Biochemist: The target is a CARD domain-containing protein from Patella caerulea: MPCVKGRLPDEQYNKIQSNYTELVADIKYDPMGLARSLFKYHVFDDDDLEKIKREERHDEGCKSDAAAKLLDILLNCGSLAYDNFIKALDDNKYYNALFRLEPGFKRGDKDSKTSNGPFNTPLGRGTVS

The starting design is a 74-residue minibinder: SDEDDDQLREQYRHSQNFLQELMRRLQALESAGGGSAAEESHLSKEDLKEFIRLVMQRLRDLKEELEERKKRRQ

Where do they meet?

Structural biologist: Binder helices 1 and 3 cover a mostly helical site, from target Asp26, Lys28 and Tyr29 to a hydrophobic patch of Tyr95, Leu98, Phe99 and Pro103. All structures and binding changes here are computed, not measured.

Biochemist: What do Q11H and R25M do in the first round?

Structural biologist: The pair ranks better and enters the working design. On helix 1, His11 keeps glutamine's contact with target Tyr29 and adds Tyr94. Met25 rests against target Phe99, which arginine only grazed, while binder Gln7 loses its hydrogen bond to target Lys63. Fuller coverage of aromatic rings may explain the gain, but neither mutation can be credited alone.

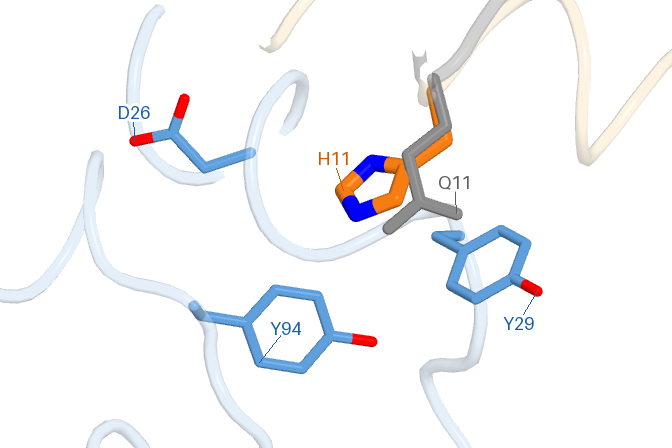
Q11H, with the old side chain gray, the new one orange, and target Asp26, Tyr29 and Tyr94 blue. These views use one predicted model apiece and draw its polar contacts as dashes; a bond that most other predictions lack is treated as absent in the text.

Biochemist: How about Q7K?

Structural biologist: It is predicted to be very damaging, so Gln7 stays. This helix 1 side chain leaves target Lys63 for Tyr29, and the binder shifts. Repulsion between the lysines is a plausible cause.

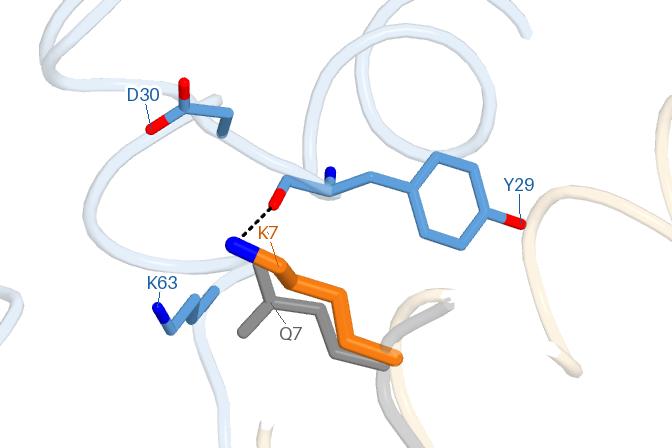
Q7K with target Tyr29, Asp30 and Lys63.

Biochemist: And L22M, further along that helix?

Structural biologist: It ranks about the same and isn't kept. Methionine gives up leucine's contact with target Phe99, while binder Phe18 gains one with target Arg100, perhaps compensating.

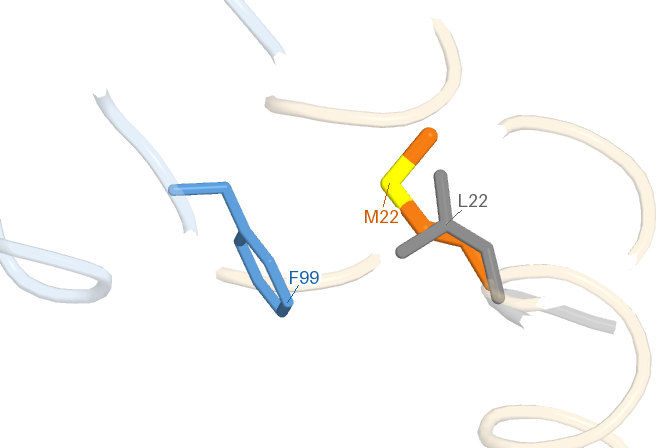
L22M with target Phe99.

Biochemist: What about L22F?

Structural biologist: That is expected to hurt, so leucine remains. Phenylalanine still touches target Phe99, and binder Phe18 again reaches target Arg100. The contacts don't explain the decline, though a rigid, bulkier ring may fit awkwardly.

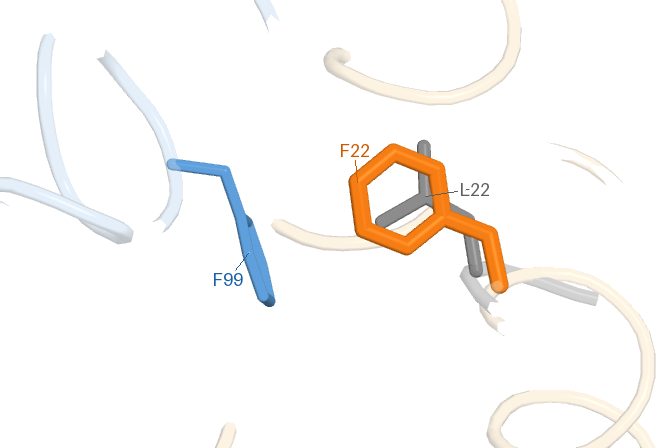
L22F with target Phe99.

Biochemist: How does Y12R fare?

Structural biologist: It is predicted to boost binding and joins the working design. Neither residue at this helix 1 position holds a target contact. Elsewhere, binder Glu21 forms a salt bridge with target Arg100, binder His14 settles against target Asp26, and binder Leu43 meets target Pro103. The benefit therefore seems indirect.

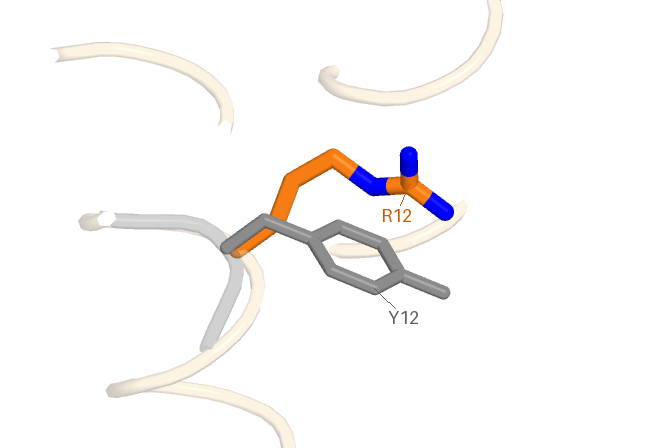
Y12R, with no target residue close enough to draw.

Biochemist: What happens with E40A and E50F?

Structural biologist: They are predicted to be tolerated, without gain, and aren't adopted. Position 40, on helix 2, has no steady partner either way. On helix 3, Phe50 reaches target Phe105, which glutamate didn't. Binder His11 picks up target Asp26, and binder Arg53 no longer sits near the like-charged target Arg107. Attractive contacts evidently needn't improve the ranking.

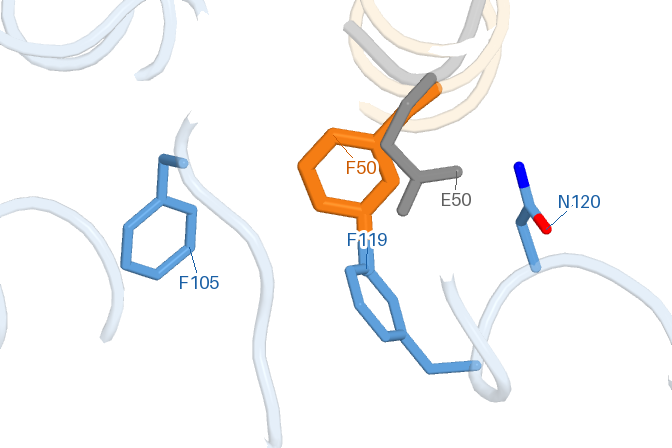
E50F with target Phe105, Phe119 and Asn120.

Biochemist: And Q27R?

Structural biologist: The ranking holds steady, so the working design stands. Neither glutamine nor arginine engages the target from this spot on helix 1.

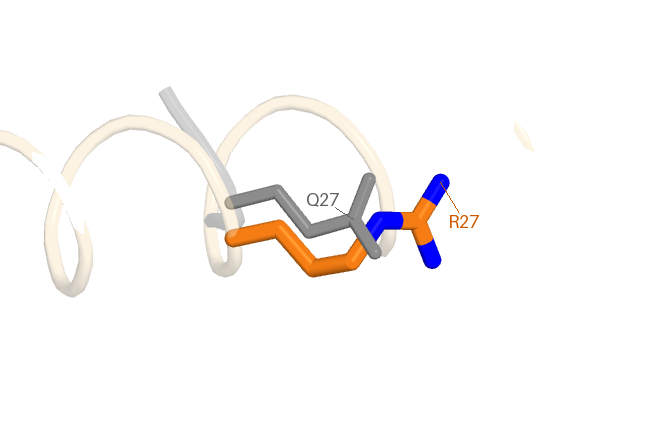
Q27R, with no target residue near enough to show.

Biochemist: What comes of E30L with A37P?

Structural biologist: They rank far worse and are dropped. Binder Glu30 on helix 1 and Ala37 on helix 2 have no lasting target contacts, yet the variant cannot be placed reliably on the target. Proline might disrupt its helix, or leucine might disturb the fold; this round cannot separate them.

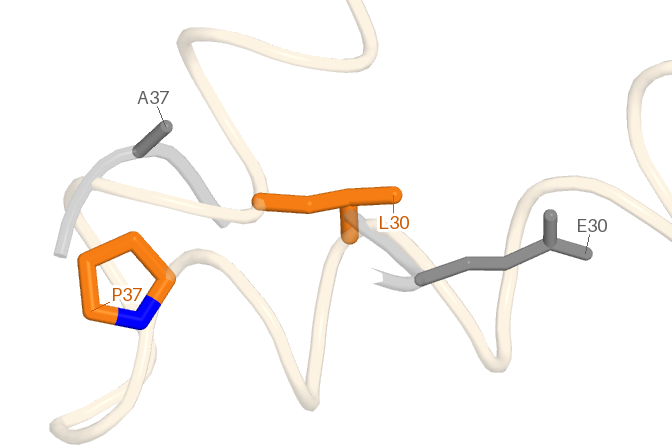
E30L and A37P overlaid on the earlier design's pose, with no target residue close enough to draw.

Biochemist: Suppose E40A comes with S44T?

Structural biologist: Predicted binding is essentially unchanged, and neither is kept. Both positions, in helix 2 and the following loop, lack steady target contacts before and after.

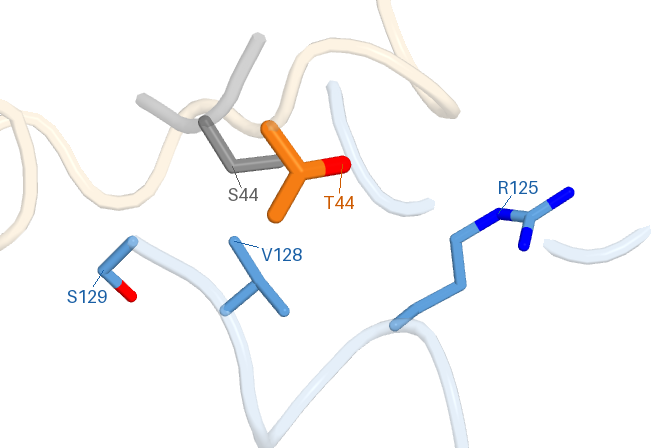
S44T with target Arg125, Val128 and Ser129.

Biochemist: What about L48I and F51W on helix 3?

Structural biologist: They rank level with the working design, which stays. Trp51 retains phenylalanine's contacts with target Tyr95, Leu98, Phe99 and Pro103, adds Phe105, and hydrogen-bonds to the Pro103 backbone. Binder His11 and Leu62 gain target Asp26 and Tyr29, respectively. However, Ile48 loses leucine's contact with target Phe99, and binder His14 loses its hydrogen bond to target Asp26. Gains and losses may cancel.

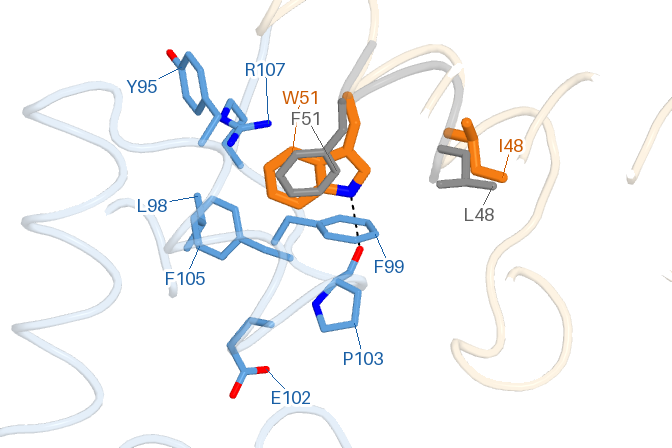
F51W and L48I with target residues including Tyr95, Phe99, Pro103 and Phe105.

Biochemist: And E40A alone?

Structural biologist: It is predicted to be neutral and is left out. Alanine, like glutamate, has no steady target partner. Binder Arg53 again parts from target Arg107, suggesting that this charge pairing costs little.

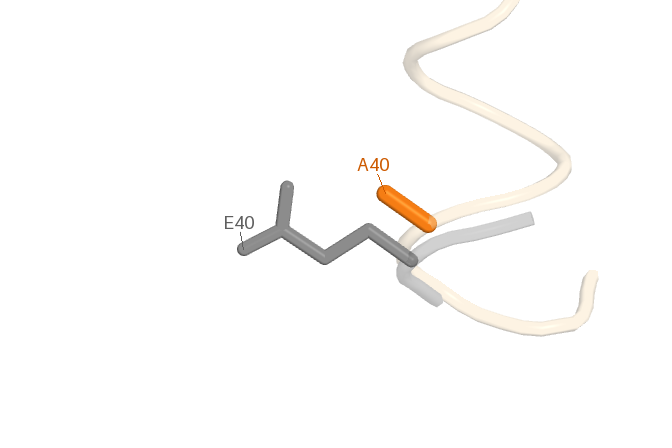
E40A, with no target residue within drawing distance.

Biochemist: How do F51K and R58M do?

Structural biologist: They are predicted to diminish binding sharply and are discarded. On helix 3, Lys51 keeps target Phe99 and Pro103, hydrogen-bonding to the latter's backbone, but loses Tyr95 and Leu98. Met58 keeps target Tyr95 but loses Lys93. The binder shifts: its Leu22 and Met25 leave target Phe99 as its Leu54 arrives, and its Ser15 replaces His14 in bonding to target Asn96. Swapping a ring for a charge on this hydrophobic patch probably hurts, though R58M may contribute.

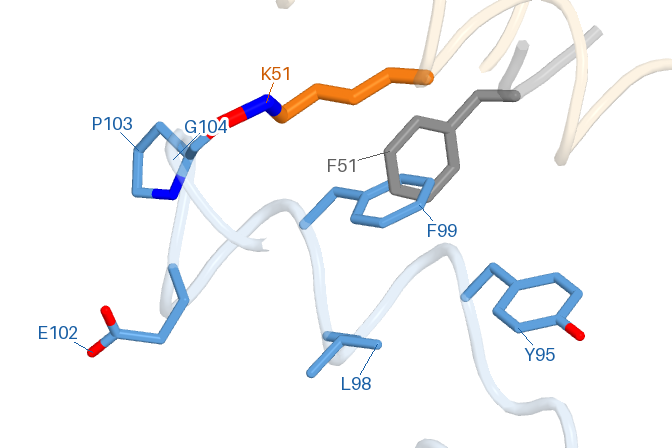
F51K with target residues including Tyr95, Leu98, Phe99 and Pro103.

Biochemist: What of A28Q with S41Q?

Structural biologist: The ranking hardly moves, so neither carries forward. Position 28 on helix 1 stays unengaged, Gln41 on helix 2 loses serine's faint touch on target Pro103, and binder His11 gains target Asp26. Both mutations appear peripheral.

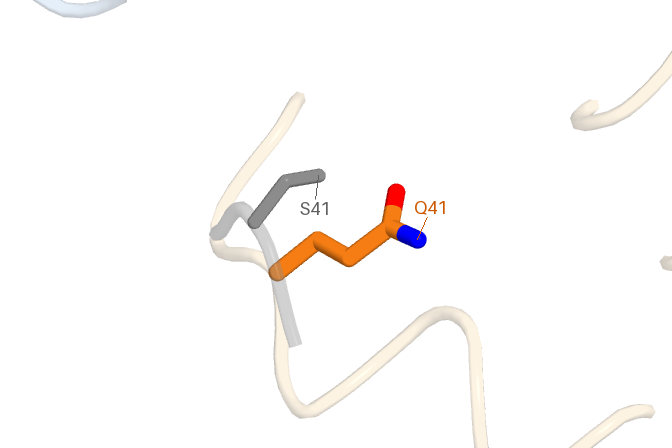
S41Q, with no target residue near enough to draw.

Biochemist: And Q7N with F51Y?

Structural biologist: The pair is predicted to be tolerated, with no advantage, and isn't retained. Asn7 trades target Lys63 for Tyr29, hydrogen-bonding to its backbone. Tyr51 preserves phenylalanine's contacts and bonds to the backbone of target Glu102. Since asparagine also moves to target Tyr29, the earlier Q7K penalty may reflect charge more than a change of partner.

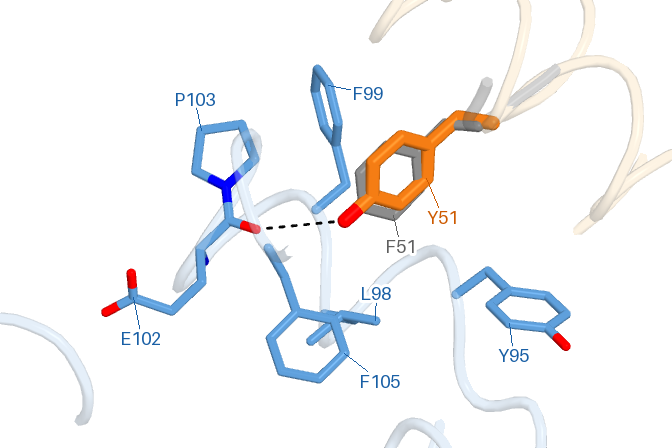
F51Y with target residues including Tyr95, Phe99, Glu102 and Pro103.

Biochemist: What does E50F do by itself?

Structural biologist: It ranks about the same, so glutamate stays. The ring only brushes target Phe105 and Arg107, where glutamate has no steady contact, and binder Arg53 separates from target Arg107 without evident benefit.

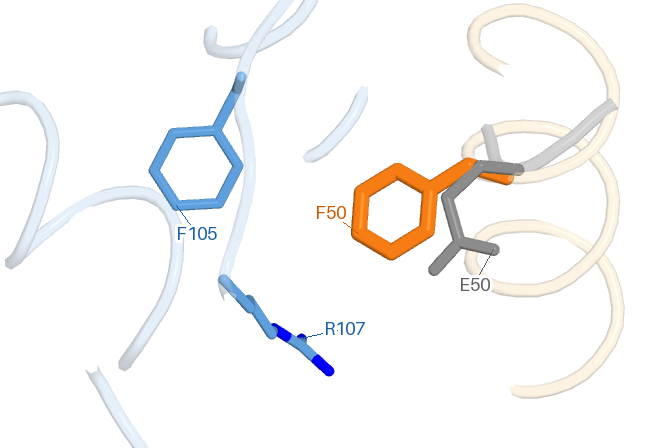
E50F with target Phe105 and Arg107.

Biochemist: How about L54Q and L62V?

Structural biologist: Together they rank worse and are set aside. On helix 3, Gln54 still lies against target Tyr95 and adds a hydrogen bond, while Val62 loses leucine's glancing contact with target Tyr29. Binder His11 and Leu43 lose target Tyr94 and Pro103, respectively. A hydrogen bond may not repay weaker hydrophobic packing, but either mutation could be responsible.

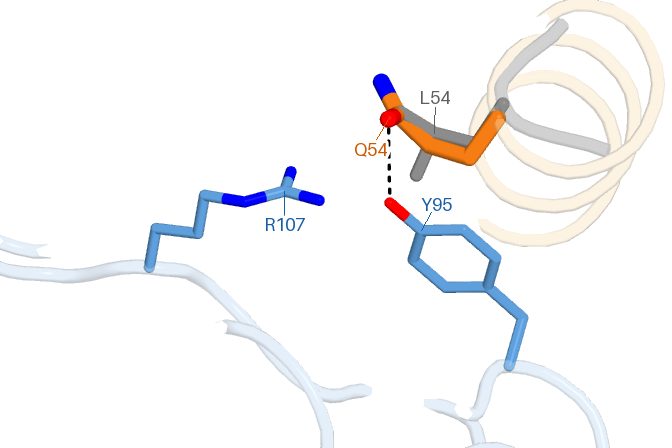
L54Q with target Tyr95 and Arg107, the old binder overlaid on the new pose.

Biochemist: Which design comes out best overall?

Structural biologist: The one carrying Q11H, Y12R and R25M, which ranks far better than the start and has a confidently predicted interface: SDEDDDQLREHRRHSQNFLQELMRMLQALESAGGGSAAEESHLSKEDLKEFIRLVMQRLRDLKEELEERKKRRQ

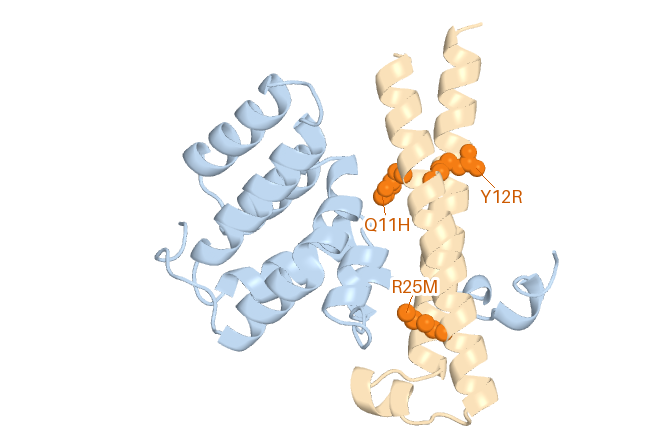
The final complex, with the target pale blue, the binder pale orange and the changed side chains as orange spheres.

Biochemist: So what does this target want from a binder?

Structural biologist: The predictions favor hydrophobic side chains around target Phe99, supplied by binder Phe18, Leu22, Met25, Leu43, Leu48 and Phe51. Position 51 appears to want an aromatic ring spanning target Tyr95 to Pro103, with binder Leu54 and Arg58 also covering Tyr95.

Around that core, they favor binder His11 against target Tyr29 and Tyr94, and binder His14 hydrogen-bonding to target Asp26 and Asn96. Acidic binder residues Glu10, Glu21 and Asp47 pair with target Lys28, Arg100 and Lys106, respectively, while binder Arg12 seems to help indirectly.

In the binder, they disfavor lysine at 7 and phenylalanine at 22, along with the pairs F51K and R58M, L54Q and L62V, and, even away from the interface, E30L and A37P.